The target, a STAS domain-containing protein from Micrococcales, offers the binder a mostly helical surface, with a nonpolar patch bordered by arginines, serines and an aspartate.

Target sequence: MTAHDDGQPAPDGTTAHEVGTDRSNGIGAVSLLTSEVRLRLILSGEVESSLRKELTEAIDDAESTGLPVDVDTRSVTFMDSSVIALLARLAYRRPEQRLRFIDPPDLVRFLLGVTQLGAVVDVLDHDPGFPESSTAYGRPSGL

Starting binder, 63 residues forming two helices: QSEREKAEIVDSAVDALLEAKDAAYEFVEEHGGGEEGRKLKIVVKYIFLIILILLLRAVQRRR

Co-folded model of the target and the binder:
Amino acid sequence: MTAHDDGQPAPDGTTAHEVGTDRSNGIGAVSLLTSEVRLRLILSGEVESSLRKELTEAIDDAESTGLPVDVDTRSVTFMDSSVIALLARLAYRRPEQRLRFIDPPDLVRFLLGVTQLGAVVDVLDHDPGFPESSTAYGRPSGL
Amino acid sequence: QSEREKAEIVDSAVDALLEAKDAAYEFVEEHGGGEEGRKLKIVVKYIFLIILILLLRAVQRRR
């Protein structure tokens, strides 16, 4: 009875999901939330060249409004150079309405640092909220 | 003005970079299918990431 086969993928390991799940379900996504006062560009998963059209369209839509843009990359697991380039272009186009990155993960923080995009964007350590639903309940206006 | 100049440089450099990356992928698809092609595409991804990093750092160093 050779019971040392436990070196194999005995799967108590919650970390076993980190790579396999991302790769097998590794579809990325781009979404743009709109409101009367700001927009939120949401990226998730593996964001690469296959999403270039969606990202370009979302950016074009956002720029057409003239409103401030927040960028939510909290669920990003990978970001390739095409995506970074498009975000960089957007960031440099808006020096007076700097993009705000919503509590980005370590990967995105690293990329902002090495590209020096941190000089042209703001990085927030929390989600400031989005107007579409959060203002209905208990936030008195005027206080 | 410096901010407008940087934005114009980034606009045209990003367009050129994305076009070059597309051409590189097309070359890999024509000459390196299968497992070798997948590895070459990974190499292309890293090369263009490095190029982008150097480009954006150079833009920040301009006066």
């Amino acid at each position: 009875m050779t019971a040392h086969d436990d070196g194999q993928p005995a799967p108590d390991g919650t970390t076993a999901h980190e790579v396999g799940t991302d790769r097998s379900n590794g579809i990325g996504a781009v979404s743009l939330l709109t409101s009367e006062v700001r927009l939120r560009l949401i990226l998730s998963g593996e964001v690469e060249s296959s999403l270039r059209k969606e990202l370009t369209e979302a950016i074009d839509d956002a720029e057409s409004t003239g409103l401030p843009v927040d960028v939510d990359t909290r669920s990003v697991t990978f970001m390739d150079s095409s995506v970074i380039a498009l975000l960089a272009r957007l960031a440099y186009r808006r020096p007076e309405q700097r993009l705000r990155f919503i509590d980005p993960p370590d990967l995105v923080r690293f990329l902002l640092g090495v590209t020096q995009l941190g000089a042209v964007v703001d990085v927030l350590d929390h989600d400031p909220g989005f107007p579409e639903s959060s203002t209905a309940y208990g936030r008195p206006s005027g206080l | 003005q410096s901010e407008r100049e940087k934005a114009e440089i980034v606009d045209s450099a990003v367009d050129a970079l994305l076009e070059a990356k597309d051409a590189a992928y097309e070359f890999v698809e024509e000459h390196g299918g299968g497992e070798e092609g997948r590895k070459l595409k990974i190499v292309v991804k890293y090369i263009f990431l490095i190029i982008l990093i150097l480009l954006l750092r150079a833009v920040q160093r301009r006066r």

Every structure and outcome here is a prediction, and none rests on a binding measurement. Each mutant is compared with the parent sequence, the best design so far, and its changes carry forward only if it improves on that design.

## Mutant 1

What happens when the binder takes V10→A, D11→N and I53→A? Predicted affinity is far lower, and no reliable bound structure emerges. In the parent sequence, V10 on helix 1 rests against target R89 and Y92, D11 pairs with target R93, and I53 on helix 2 meets target V114. Shrinking nonpolar side chains while removing a charge probably sacrifices too much at once.

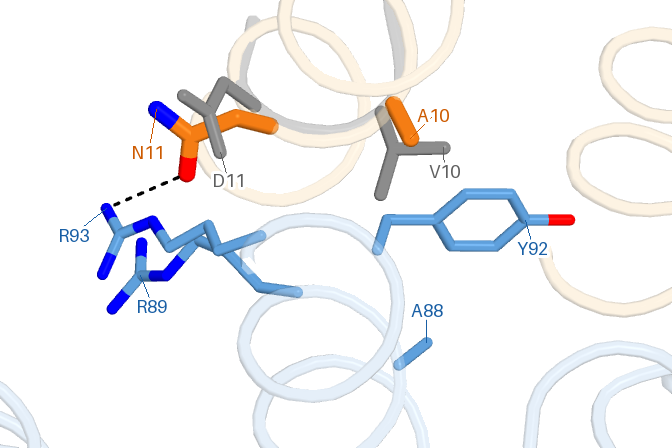
D11→N and V10→A by target R89, Y92 and R93, with old side chains gray, new ones orange and target residues blue. In every panel, a dashed line is a polar contact in that particular model; the text counts only contacts that most of the models share.

## Mutant 2

How about I42→R, Y46→V and Q60→A in helix 2, with R63→P at the tail? The set is computed to be favorable and enters the parent sequence. Position 60 gives up a hydrogen bond to target Y92 but stays against Q116, while binder R57 gains packing with target V114. The other changed positions make no lasting target contact, so the interface does not clearly explain the gain.

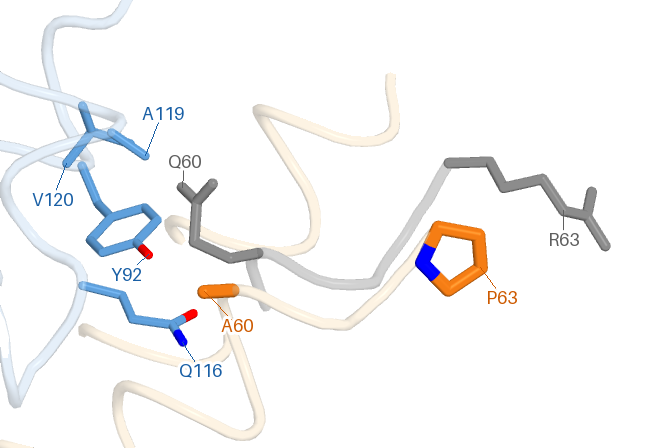
Q60→A and R63→P with target Y92, Q116, A119 and V120.

## Mutant 3

What do D11→K, L18→V and the loop change G33→S do? Predicted affinity is lower. Lysine replaces the salt bridge to target R93 with a like charge. Binder L18 spans target R52, S82 and L86, whereas the shorter valine reaches only R52. Either loss could matter.

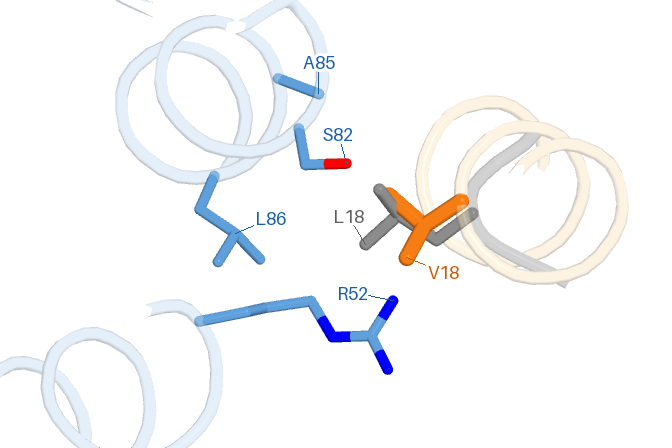
L18→V facing target R52, S82, A85 and L86.

## Mutant 4

Where do V14→T, F27→Y, G32→P and V46→F lead? They are computed to be unfavorable. Only position 14 steadily touches the target, and threonine keeps valine's partners there, A85 and R89. Burying a hydroxyl may be costly, though the other changes could also disturb the binder's fold.

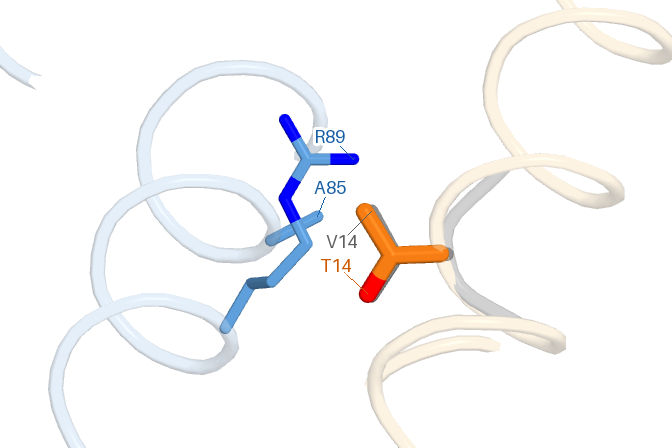
V14→T beside target A85 and R89.

## Mutant 5

What would you expect from D11→E, K21→Q and L49→I? Predicted affinity is lower. Binder K21, on helix 1, pairs with target D80 and hydrogen-bonds to S81 and S82; glutamine keeps only the S81 bond. Binder E11 and I49 retain their partners, but their altered shapes may fit less well, so the cause remains open.

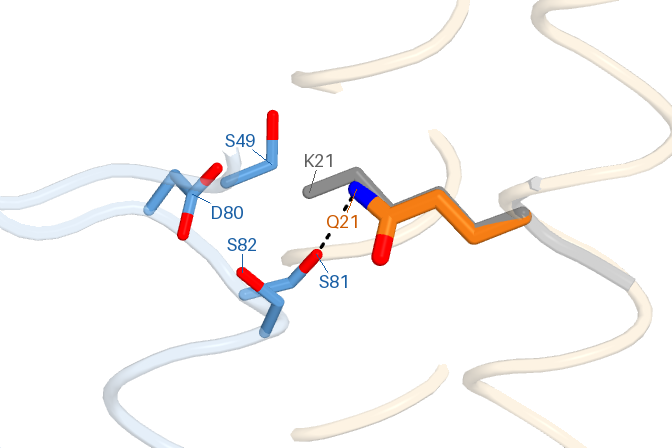
K21→Q near target S49, D80, S81 and S82.

## Mutant 6

How does the binder fare with E3→P, L18→P, K21→Y and K41→R? The result is computed to be strongly unfavorable. P18 loses target S82 and L86, Y21 merely grazes target S49, and binder L56 parts from target L117. Proline lacks the backbone hydrogen a helix needs, so P18 plausibly distorts helix 1.

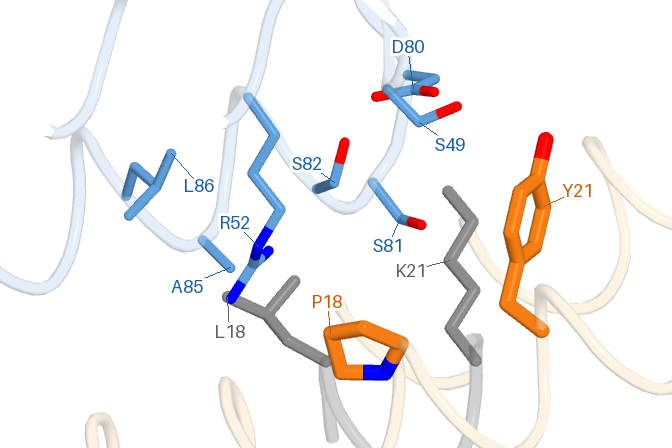
L18→P and K21→Y with target S49, R52, D80, S82 and L86.

## Mutant 7

And E3→D, R42→K, F48→Y and L49→Y? Predicted affinity is about the same. On helix 2, L49 touches only target S81; tyrosine adds M79, D80, I84 and L111, and hydrogen-bonds to the M79 backbone. The other positions' contacts hold steady. A broader footprint evidently need not raise predicted affinity.

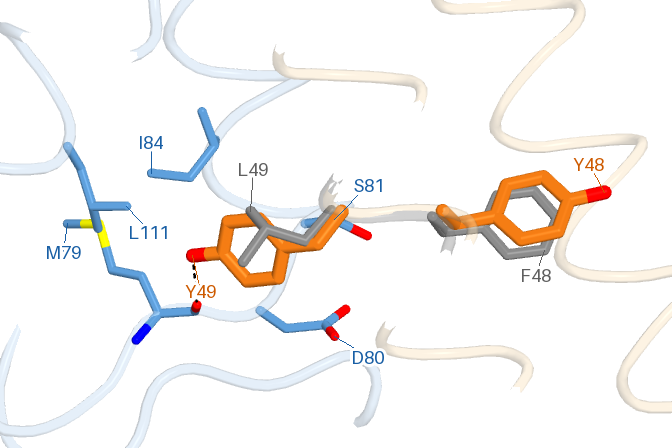
L49→Y and F48→Y by target M79, D80, S81, I84 and L111.

## Mutant 8

What follows from A7→P, V14→A and K41→I? Predicted affinity is much lower, and the binder cannot be placed with confidence. A7 normally lies against target Y92, and V14 against target A85 and R89. Proline may bend helix 1, while alanine at 14 may leave a gap.

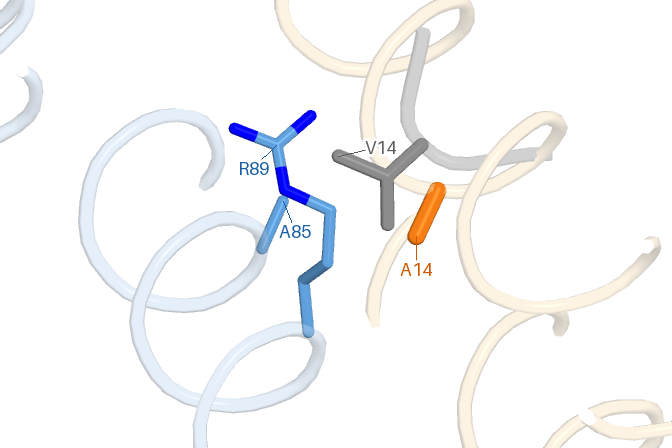
V14→A, overlaid on the parent sequence's pose, by target A85 and R89.

## Mutant 9

Do A7→M, K21→L, E29→D and R38→Q shift the balance? They are computed to be roughly neutral. M7 extends beyond target Y92 to R93, while L21 forfeits lysine's salt bridge and hydrogen bonds. Either those polar links are dispensable or another change compensates.

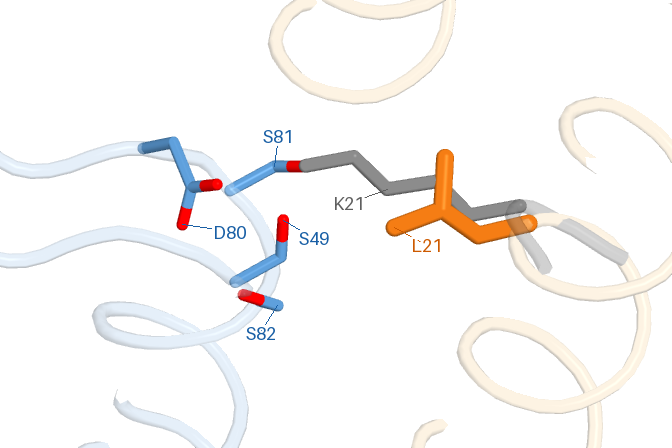
K21→L near target S49, D80, S81 and S82.

## Mutant 10

What of E3→L, D15→N and R38→E? Predicted affinity is essentially unchanged. At the start of helix 1, L3 keeps target P95 and adds Y92. N15 trades a salt bridge with target R89 for a hydrogen bond. Small gains and losses may cancel.

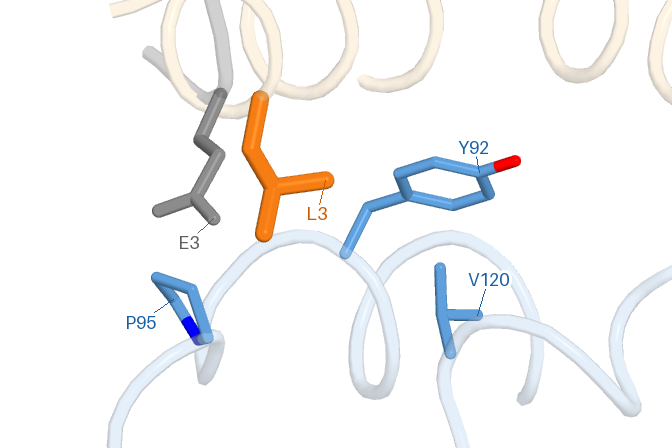
E3→L beside target Y92, P95 and V120.

## Mutant 11

How do Y25→N, L56→G and R57→Q turn out? This combination is computed to be unfavorable. On helix 2, L56 nestles among target A88, T115 and L117; glycine leaves that patch uncovered and probably loosens the helix. Q57 keeps the hydrogen bond to the target's V114 backbone but loses arginine's packing, and position 25 no longer brushes target S49.

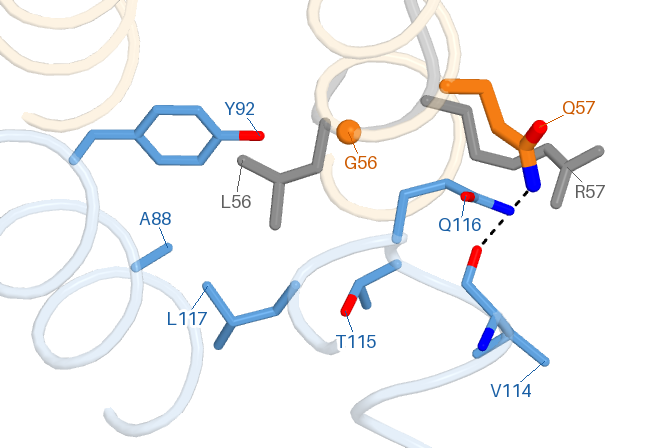
R57→Q and L56→G with target A88, V114, T115, Q116 and L117.

## Mutant 12

What comes of D15→E, L18→A and I53→V? Predicted affinity is lower. E15 loses the salt bridge to target R89, although binder D11 picks one up, and V53 still meets target V114. A18 only skims target R52, making the loss of leucine's packing a plausible cause.

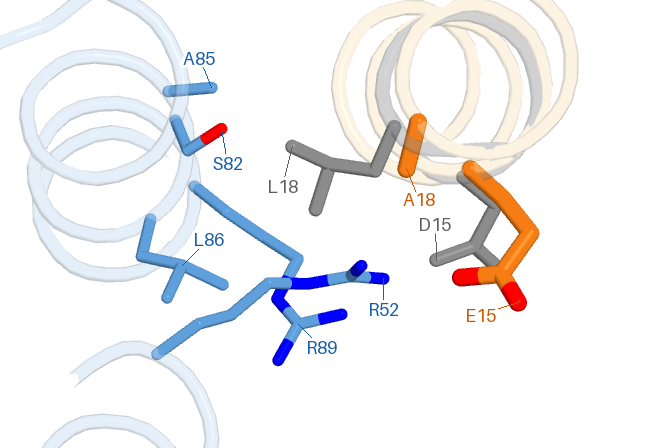
L18→A and D15→E by target R52, S82, L86 and R89.

## Mutant 13

What if L18→P and K21→Y come with R42→E? Predicted affinity is far lower. P18 again loses target S82 and L86, Y21 hardly reaches target S49 and D80, and binder D15 no longer pairs with target R89. A distorted helix fits, although proline's effect is not separated from tyrosine's.

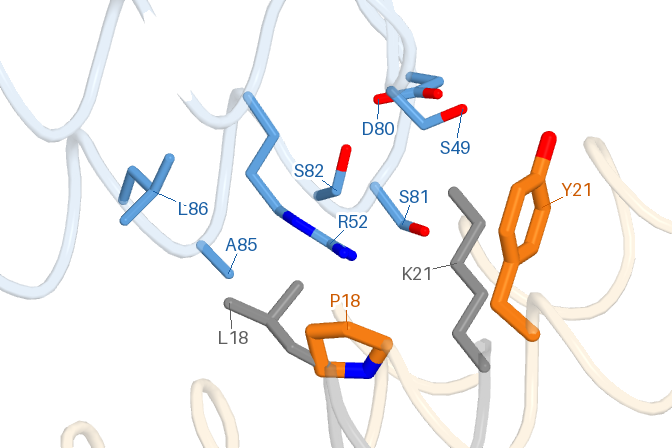
K21→Y and L18→P near target S49, R52, D80, S82 and L86.

## Mutant 14

Which way do K41→R, L56→F, R57→Q and V59→L go? They are computed to be highly unfavorable. F56 exchanges target L117 for Y92, L59 nearly loses that same tyrosine, and Q57 retains only its bond to the target backbone. The rigid ring may fit this patch less well than leucine.

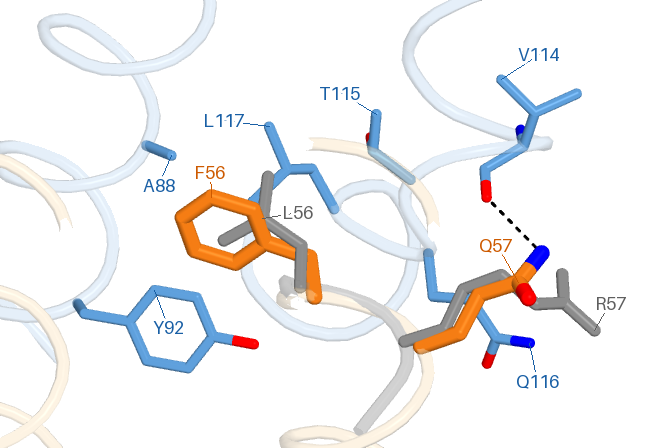
L56→F and R57→Q with target A88, Y92, V114, T115 and L117.

## Mutant 15

What is your guess for V14→I, L18→F, R42→W and R57→M? Predicted affinity is much lower. I14 and F18 keep their partners, and F18 adds target A85, but methionine cannot donate the hydrogen bond to target V114. Binder F48 gains packing on target S81 and S82, while binder K21 loses its S81 bond and L56 loses target L117. Extra bulk may nudge the helices out of position.

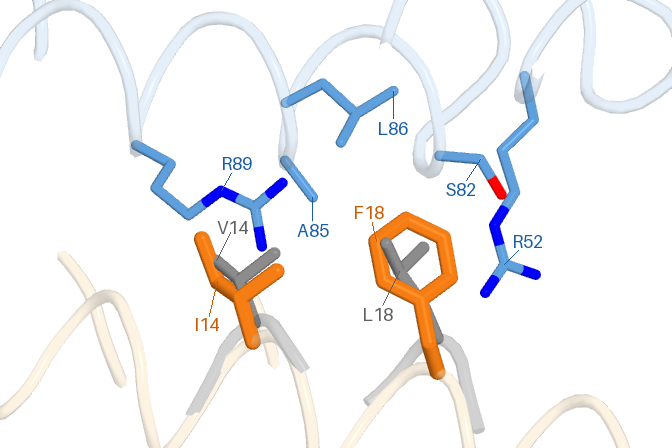
L18→F and V14→I facing target R52, S82, A85, L86 and R89.

## Mutant 16

How do L18→P, K41→R and R57→L compare? The mutant is computed to be very unfavorable, with no trustworthy bound arrangement. Proline presumably disrupts helix 1 where it meets target S82 and L86, and leucine cannot replace arginine's hydrogen bond to target V114.

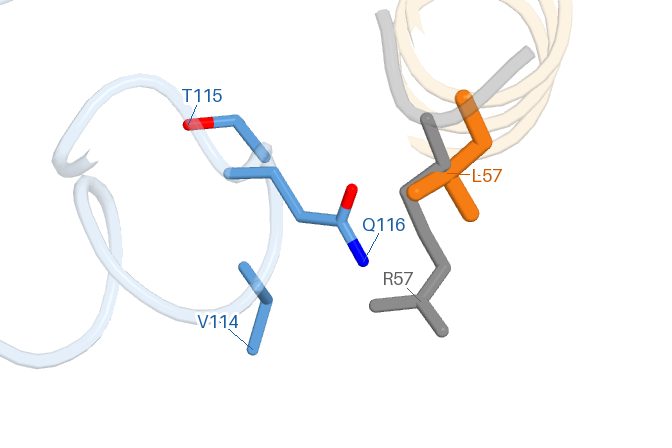
R57→L, overlaid on the parent sequence's pose, by target V114, T115 and Q116.

## Mutant 17

What results from K21→Y, K45→N and F48→T? Predicted affinity is higher, and the changes are kept. Y21 lies against target S49 and S82 and hydrogen-bonds to D80. On helix 2, K45 only brushes target E48, whereas N45 settles against target D80 and hydrogen-bonds with the side chain and backbone of S81. T48 also sits more closely against that serine. These contacts appear to outweigh binder L18 losing target R52 and binder L52 losing target S81, though no single change can take the credit.

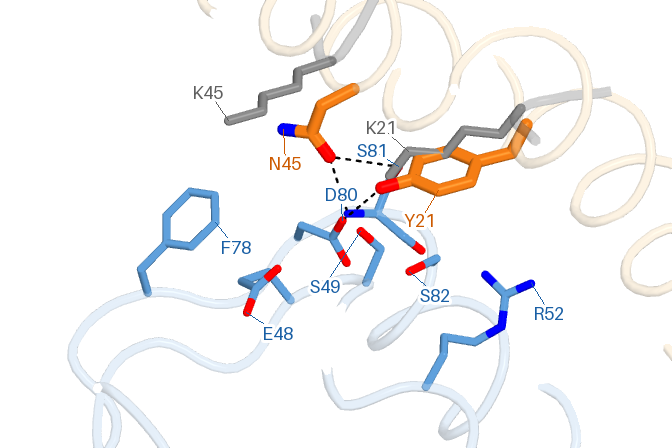
K21→Y and K45→N with target E48, S49, D80, S81 and S82.

## What the predictions favor

The best design is mutant 17, which also carries the changes of mutant 2: QSEREKAEIVDSAVDALLEAYDAAYEFVEEHGGGEEGRKLKRVVNVITLIILILLLRAVARRP

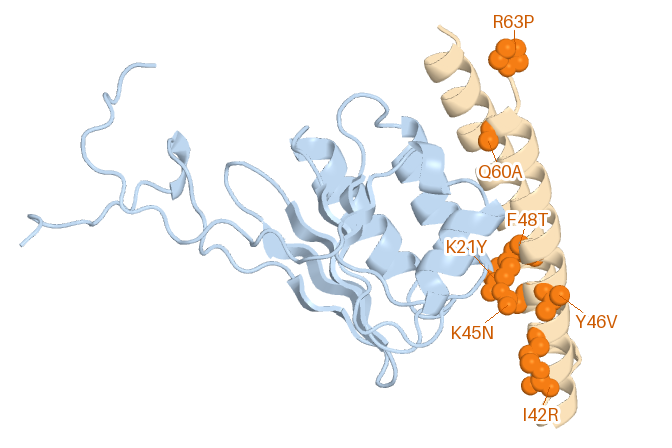
The final complex, with the target pale blue, the binder pale orange and side chains that differ from the start as orange spheres.

The predictions favor a core of medium-sized nonpolar side chains: binder V10, V14 and L18 along target A85, L86, R89 and Y92, and binder L52, I53 and L56 over target I84, A88, V114 and L117. Mutants with either smaller or larger residues at 14, 18 or 56 have lower predicted affinity, always alongside other changes.

Around this core, acidic binder residues 11, 15 and 22 pair with target R93, R89 and R52, and binder R57 bonds to the target's V114 backbone. Near target D80, S81 and S82, the favored combination is neutral and able to hydrogen-bond: binder Y21, N45 and T48.

The predictions argue against proline within helix 1 at 7 or 18, glycine at 56, a positive charge at 11, and giving up arginine at 57.